# Mutations in a minibinder against a DUF2284 domain-containing protein

Target, a DUF2284 domain-containing protein: MPFTLMISADPFKKYAEALLEKGVLSVKIIEPQTIETAPWVAFKCQFGCPHYGKNLCCPPHAPTYEQTRKIIDSYQTALLFHTHERQRVTEMAEETAKLMFFDGYYKVIAFGSGPCTLCKECTLQGCINPAKAKPSMEACGIDVFQTVRNNGYELNTLADRQSQSDNFGLILIY

Starting minibinder: MRRIRRFFAQFLRFLTRRQLRRALRRFLRTKGVYFVREATLDTLIRAAAQFTDRDLRQFRRFADEFREHGGGDDDDD

The predicted pose of the binder on its target:
């Protein structure tokens, strides 16, 4: 019997492979309960981040950590991906979620990385790029370090200036 | 990590490092974990650090079948 016939099928394999083709280093199908939310995440943004309040993807306009927890808990399966290309996380997450939606995952949602950069200045009166705008995990109160550690990533707490950064995207599928 | 590295090291008695890397990469896919082809064996072993005892038993059977049915010298890297 061929060895390949003994490997079980994963319904999310095609999305994982598409992400790897885009340059993602690894993709993990994860349990939503491994995603950590915490109240201190937004505090760091309010009192330590210049982006607070400046667009709809940032606190206080982004979902609170409590709202985010309720959202996450309504899902059965999520996808976490890892890349060194910080600037492409939001794009890759959005594109992959769009494919999932067209495949029938009607409640799929994605999180990006970093502040929204789709507009020069956000009007705050309604997003003009609603299909592409994705808040970051941190903006929604997700503790990214603990979340990725829960899922088997070993992150250096000290970024070496000579090493590449670790960046993550998250998709809640169904 | 020392325990999980010892577990995977036992397979090097009958698999090359490249064969073990290929087997582990394929096994991880059955668990919904996908790595680029260039991922090192060490990287893949680190990803397996969270394996349960059941996962480790499943891998042992997987590696035995890999050796017997298709884990030969063929390389599709």
């Amino acid at each position: 019997m061929p060895f390949t016939l003994m490997i079980s099928a994963d319904p999310f394999k095609k999305y994982a492979e598409a992400l790897l083709e885009k340059g993602v280093l690894s993709v993990k199908i994860i349990e939503p309960q491994t995603i950590e939310t915490a109240p201190w995440v937004a505090f760091k943004c309010q009192f330590g981040c210049p982006h607070y309040g400046k667009n709809l993807c940032c606190p206080p306009h982004a979902p609170t950590y409590e709202q985010t927890r309720k959202i996450i808990d309504s899902y059965q399966t999520a996808l976490l991906f890892h890349t060194h290309e910080r600037q492409r996380v939001t794009e890759m997450a959005e594109e992959t979620a769009k494919l999932m939606f067209f495949d029938g995952y009607y409640k799929v949602i994605a999180f990006g990385s970093g502040p929204c950069t789709l507009c020069k200045e956000c009007t705050l009166q309604g997003c003009i790029n609603p299909a592409k705008a994705k808040p970051s995990m941190e903006a929604c109160g997700i503790d990214v370090f603990q979340t990725v550690r829960n899922n088997g990533y070993e992150l250096n707490t000290l970024a070496d200036r000579q090493s590449q950064s670790d960046n993550f995207g998250l998709i809640l599928i169904y | 990590m020392r325990r999980i590295r010892r577990f995977f090291a036992q397979f090097l008695r009958f698999l090359t490092r490249r064969q073990l890397r290929r087997a582990l990469r394929r096994f991880l896919r059955t668990k919904g974990v996908y790595f680029v082809r260039e991922a090192t064996l060490d990287t893949l072993i680190r990803a397996a650090a969270q394996f349960t005892d059941r996962d480790l038993r499943q891998f042992r059977r997987f590696a035995d079948e890999f050796r017997e049915h298709g884990g030969g010298d063929d390389d599709d890297d």

Every structure here was predicted, and every statement about binding was inferred from those predictions rather than measured.

## Design 1: E38T+A49R

Neither the binder's loop residue E38 nor A49, in its third helix, made steady contact with the target. Predicted binding was improved, and this design became the baseline. R49 formed a salt bridge with target E154, while T38 stayed unengaged and binder Y34 lost contact with target V27. The new charge pair probably explains the gain, although A49R was never tested alone.

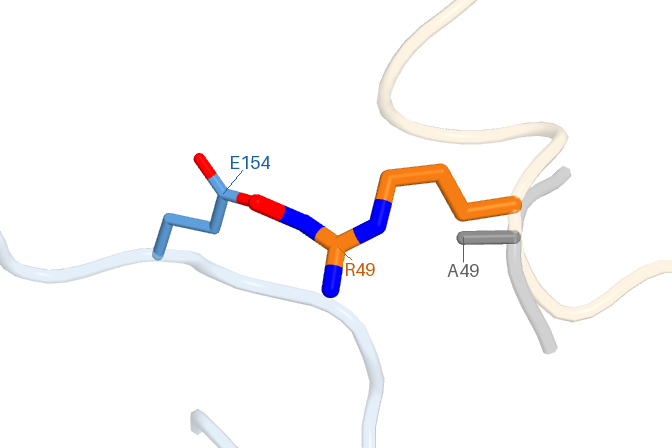
A49R beside target E154, with the old side chain gray, the new one orange and target residues blue. These views use one predicted model apiece and draw its polar contacts as dashes; the text follows the consensus of the predictions, so the two can differ.

## Design 2: Y34I+F35V

In the binder's loop, Y34 hydrogen-bonded to target D10, lay against K13 and A16, and paired its backbone with V27. Its neighbor F35 rested on target S26. The double mutant was expected to be a far weaker binder. It could not be placed reliably on the target, so its contacts were unknown. Losing two aromatic rings and the tyrosine hydroxyl may have removed an anchor.

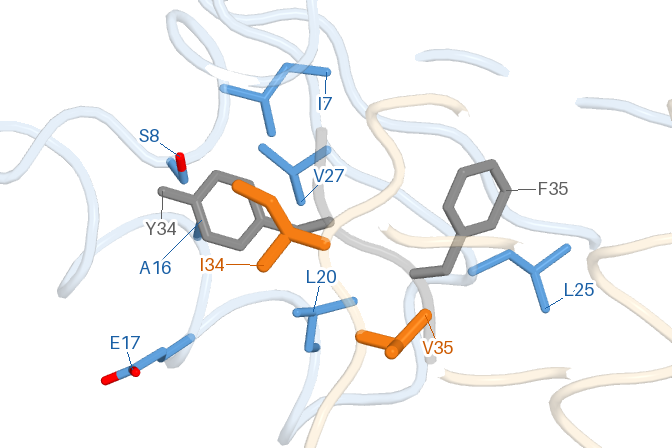
Y34I+F35V with target residues including A16, L20, L25 and V27.

## Design 3: R26I+Q50M

R26, in the binder's second helix, had no steady partner in this baseline, while Q50, in the third, lay against target N151 and G152. The calculation disfavored the pair. I26 found no partner, and M50 kept only G152. A polar amide may suit that target loop better than methionine, though either mutation could have been responsible.

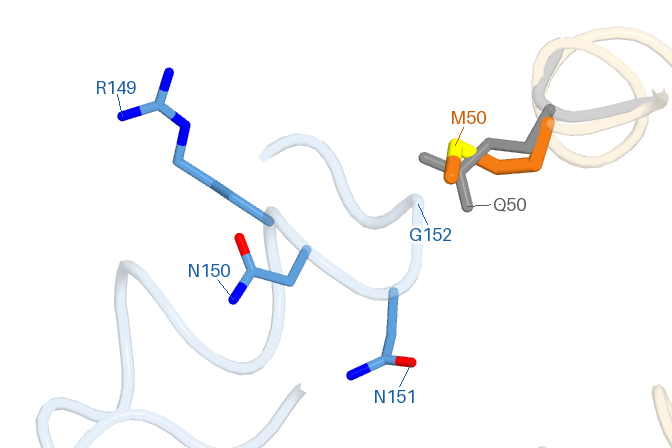
Q50M beside target R149, N150, N151 and G152.

## Design 4: V36P

Binder loop residue V36 touched L25 of the target's strand and shared a backbone hydrogen bond with it. The proline variant ranked better and became the baseline. P36, which has no amide hydrogen to donate, lost that bond and only grazed target L20, V24 and L25. Elsewhere, binder Y34 regained target V27, and binder E65 reached target M6. Proline may have held the loop in a useful shape, offsetting the lost bond.

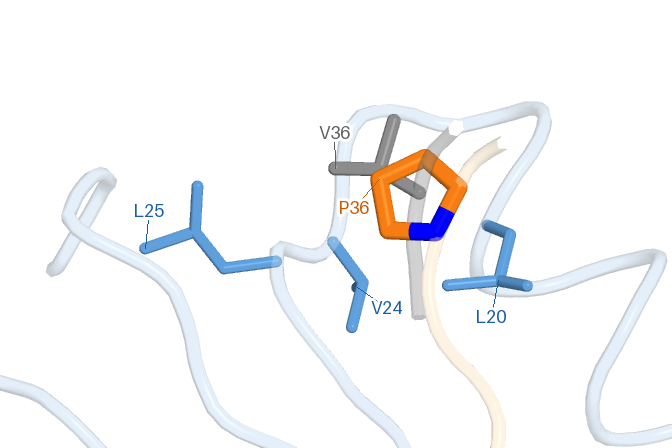
V36P beside target L20, V24 and L25.

## Design 5: G32K+E65R

G32, in the binder's loop, made a backbone hydrogen bond with target I29, and E65, in the fourth helix, touched target M6. Predicted binding was essentially unchanged, so the baseline stayed. K32 kept the bond and added contacts with D10 and I29, but R65 and binder F62 both lost M6. Gains and losses may have cancelled, or both may have been minor.

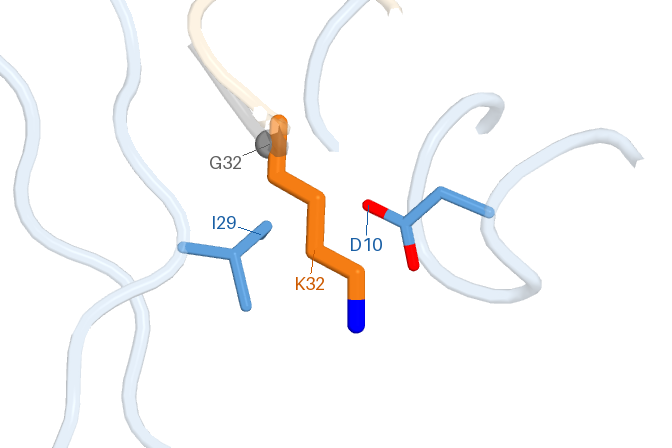
G32K beside target D10 and I29.

## Design 6: G32S

Binder G32, with its backbone bond to target I29, was next mutated alone. This design ranked level with the baseline and was not kept. S32 retained the bond, touched I29 and hydrogen-bonded to target D10, while binder E65 lost M6. An exposed hydrogen bond often does little more than replace one to water, which may explain the absence of a gain.

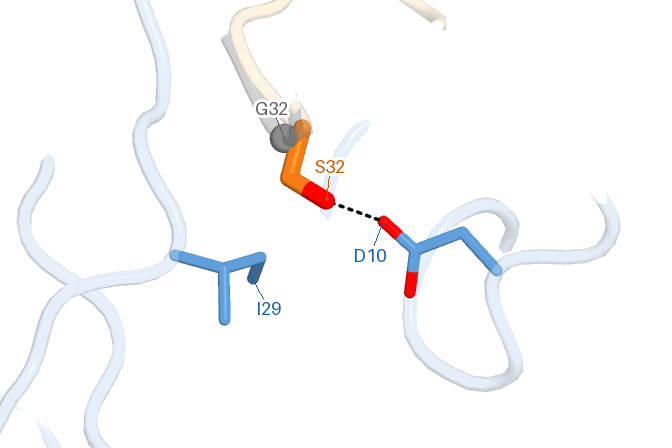
G32S beside target D10 and I29.

## Design 7: F62Y+E65S

In the binder's fourth helix, F62 lay against target F3 and M6, and E65 against M6. The calculation neither favored nor disfavored the mutations, and the baseline stood. Neither new residue held a steady contact, and binder R26 and F66 also lost F3. Such tolerance suggested that this hydrophobic patch contributed little.

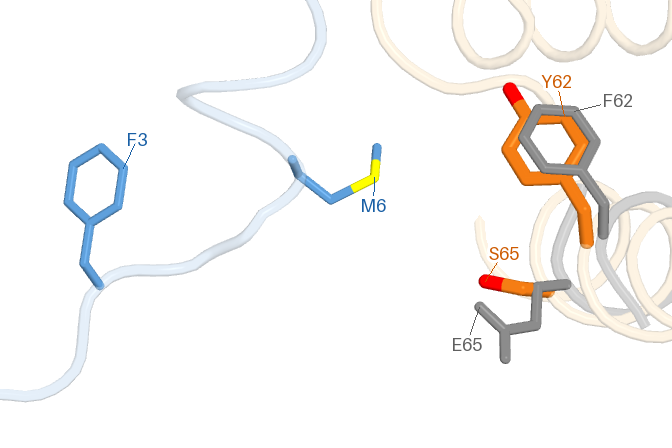
F62Y+E65S with target F3 and M6.

## Design 8: L12R

L12, in the binder's first helix, had no lasting contact with the target. Predicted binding stayed about the same, and the mutation was dropped. R12 was equally unengaged, so the added charge presumably lay too far away to matter.

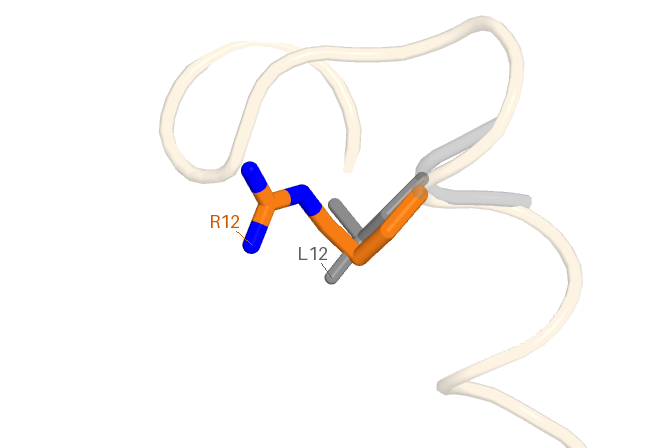
L12R, with no target residue near enough to be drawn.

## Design 9: Y34L+D73Q

Binder Y34 hydrogen-bonded to target D10, contacted K13, A16 and V27, and paired with the V27 backbone. D73, in the binder's acidic tail, had no steady partner. Predicted binding was sharply reduced.

L34 kept K13, A16 and the backbone bond, but lost the D10 bond and the side-chain contact with V27; Q73 remained free. Binder R29 and Q50 gained contacts with target K13 and K28, respectively, while R26 lost F3 and E65 lost M6. Together with design 2, this pointed to the tyrosine, whose ring and hydroxyl an aliphatic side chain cannot reproduce, although neither design isolated it.

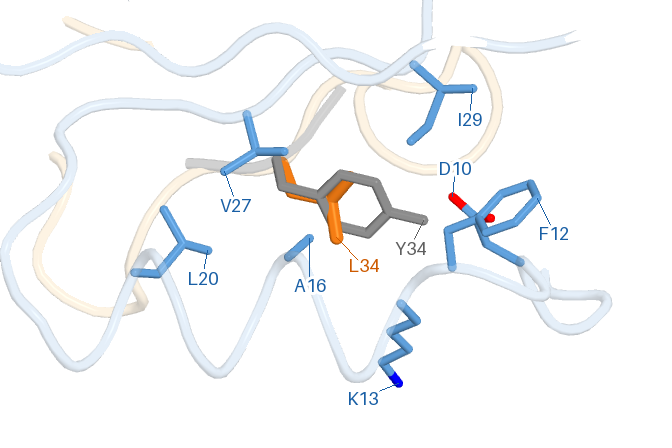
Y34L among target residues including D10, K13, A16 and V27.

## Design 10: E65Q

Binder E65 touched target M6. Exchanging its acid for an amide left predicted binding unchanged and the baseline in place. Q65 and binder F62 lost M6, and binder R26 and F66 lost F3. Once again, contacts with the start of the target chain appeared dispensable.

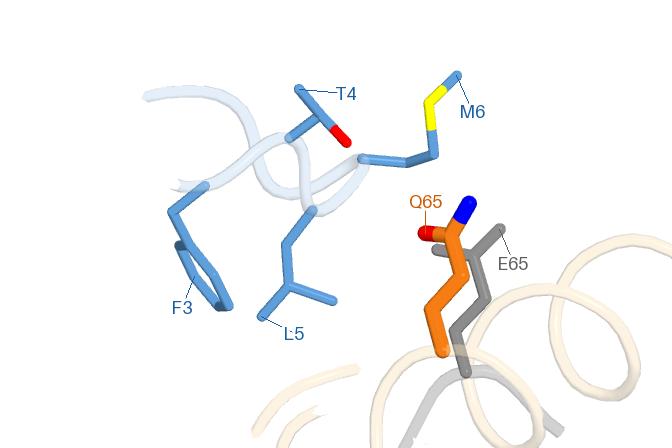
E65Q with target F3, T4, L5 and M6.

## Design 11: R26Y+F62M

Binder R26 rested against target F3, and binder F62 against both F3 and M6. This design ranked worse. Y26 contacted F3 and reached I7, whereas M62 kept only F3, and binder E65 lost M6. The contacts did not explain the decline, since larger losses here had been tolerated.

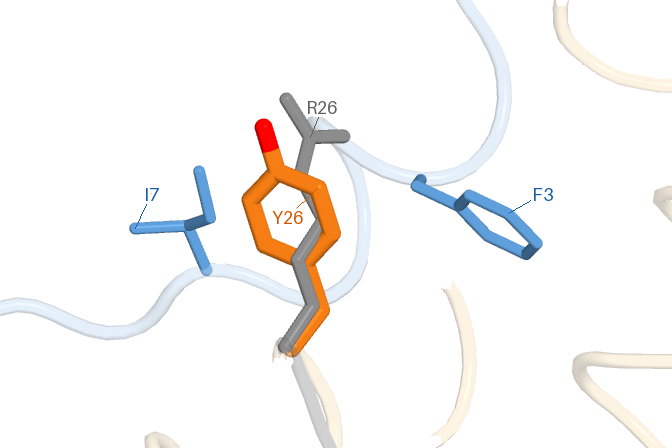
R26Y beside target F3 and I7.

## Design 12: R26H+R29K

In the binder's second helix, R26 touched target F3, and R29 sat near the like charge of target K13. The pair ranked alongside the baseline and was not adopted. H26 had no steady contact, while K29 no longer crowded K13 and brushed target E17. Any relief of repulsion was apparently small, or offset by the change at position 26.

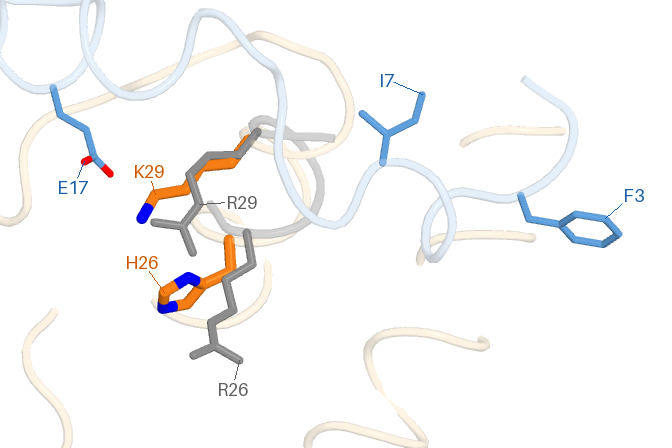
R26H+R29K with target F3, I7 and E17.

## Design 13: R5E+P36A

R5, in the binder's first helix, had no steady partner, and binder P36 lightly touched target L20, V24 and L25. The design was expected to bind about as well as the baseline, which was retained.

E5 stayed unengaged, while A36 contacted L25 and restored the backbone bond. The pose shifted: binder R29 formed a salt bridge with target E17, but R26 and F62 lost target F3, and Y34 lost its side-chain contact with V27. A small residue able to make the bond thus seemed a workable alternative to proline.

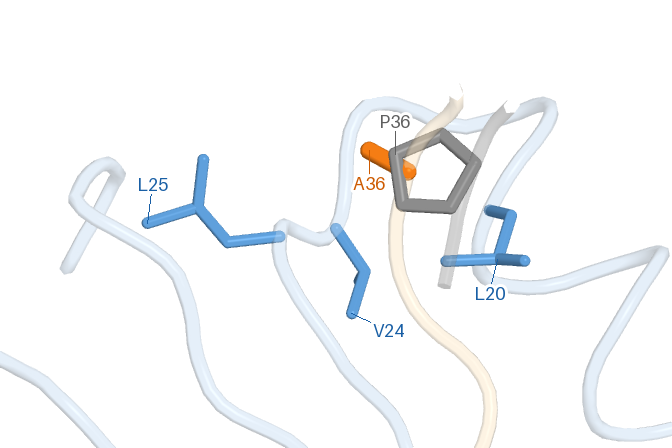
P36A beside target L20, V24 and L25.

## Design 14: G72S+D73A

G72 and D73, in the binder's tail, had no steady contact with the target. The calculation showed no preference, so the baseline remained. Both replacements stayed free, although binder R26 and F66 lost target F3 and E65 lost M6. This tolerance made D73Q a less likely cause of the decline in design 9.

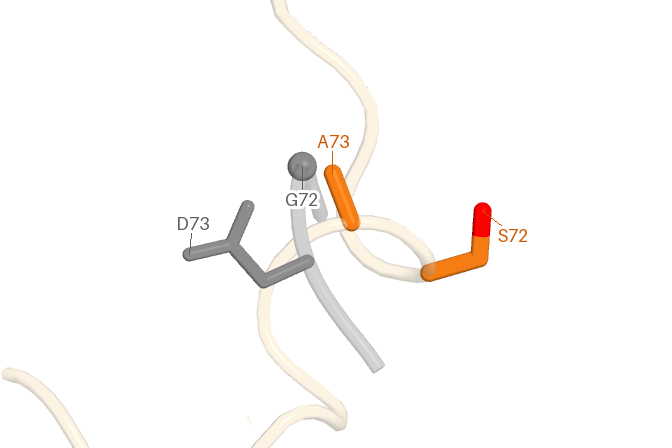
G72S+D73A, with the old binder laid onto the new pose and no target residue near enough to be drawn.

## Design 15: F35Y+D73R

Binder F35 lay against S26 of the target's strand, while binder D73 was free. Predicted binding was unchanged, and neither mutation was kept. Y35 preserved the S26 contact, probably because it preserved the ring, and R73 found no partner despite the reversed charge.

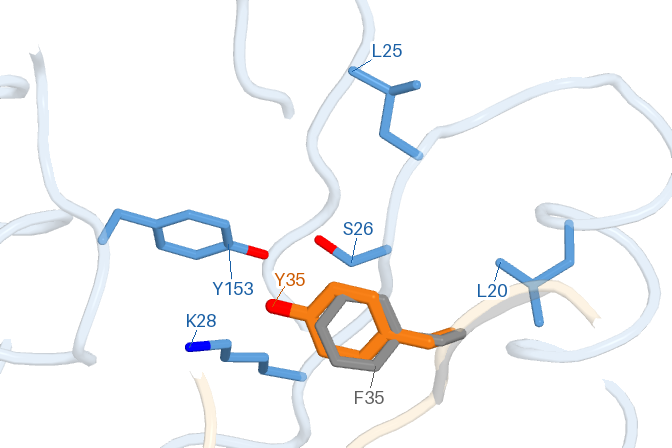
F35Y with target L20, L25, S26, K28 and Y153.

## Design 16: P36R

Binder P36 made only glancing contact with target L20, V24 and L25. The arginine variant was expected to be a weaker binder. R36 lay against V24 and L25 and restored the backbone bond, while binder R26 lost target F3. Since alanine had made the same bond without penalty, the likely problem was a long, charged side chain beside hydrophobic residues.

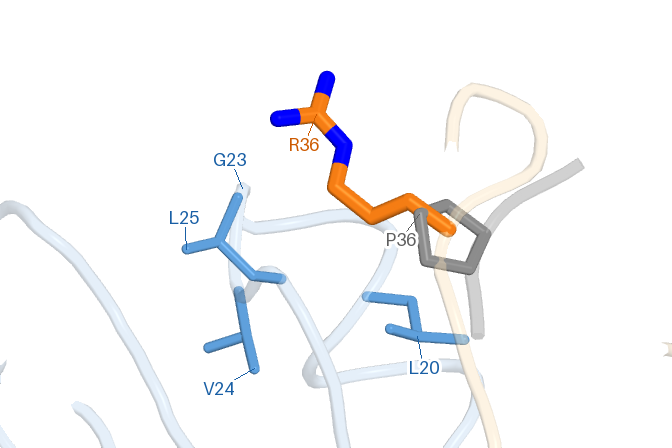
P36R beside target L20, G23, V24 and L25.

## The final design and the target's preferences

The best design was design 4, which carried V36P+E38T+A49R. It ranked better than the starting minibinder, and its interface was predicted with confidence.

Final minibinder: MRRIRRFFAQFLRFLTRRQLRRALRRFLRTKGVYFPRTATLDTLIRAARQFTDRDLRQFRRFADEFREHGGGDDDDD

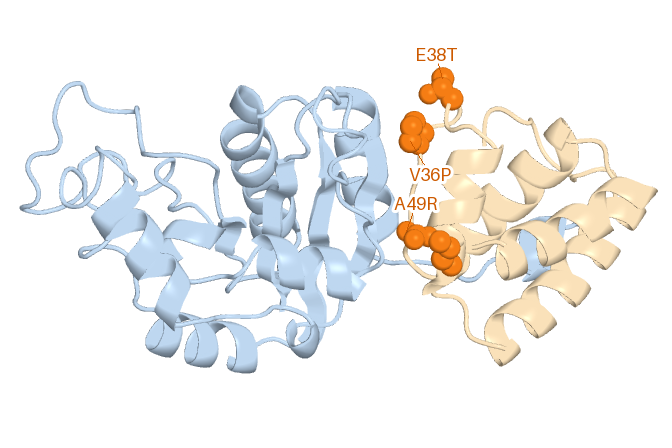
The final complex, with the target pale blue, the binder pale orange and the side chains that differ from the start as orange spheres.

The predictions favored a binder loop running along the target's L25–I29 strand, with backbone bonds from positions 32 and 34. Tyrosine at 34 appeared central, spanning target D10, K13, A16 and V27. Position 35 accepted either phenylalanine or tyrosine, position 36 suited proline or alanine, and position 32 tolerated glycine, serine or lysine. In the binder's third helix, the favored arrangement had arginine at 49 facing target E154 and glutamine at 50 beside G152, though neither was tested alone.

The calculations argued against aliphatic replacements for binder Y34, against arginine at 36 and, less specifically, against the hydrophobic pairs R26I+Q50M and R26Y+F62M. Mutations in the binder's first helix and tail brought no predicted gain, and several contacts with target F3 and M6 could be lost at no predicted cost.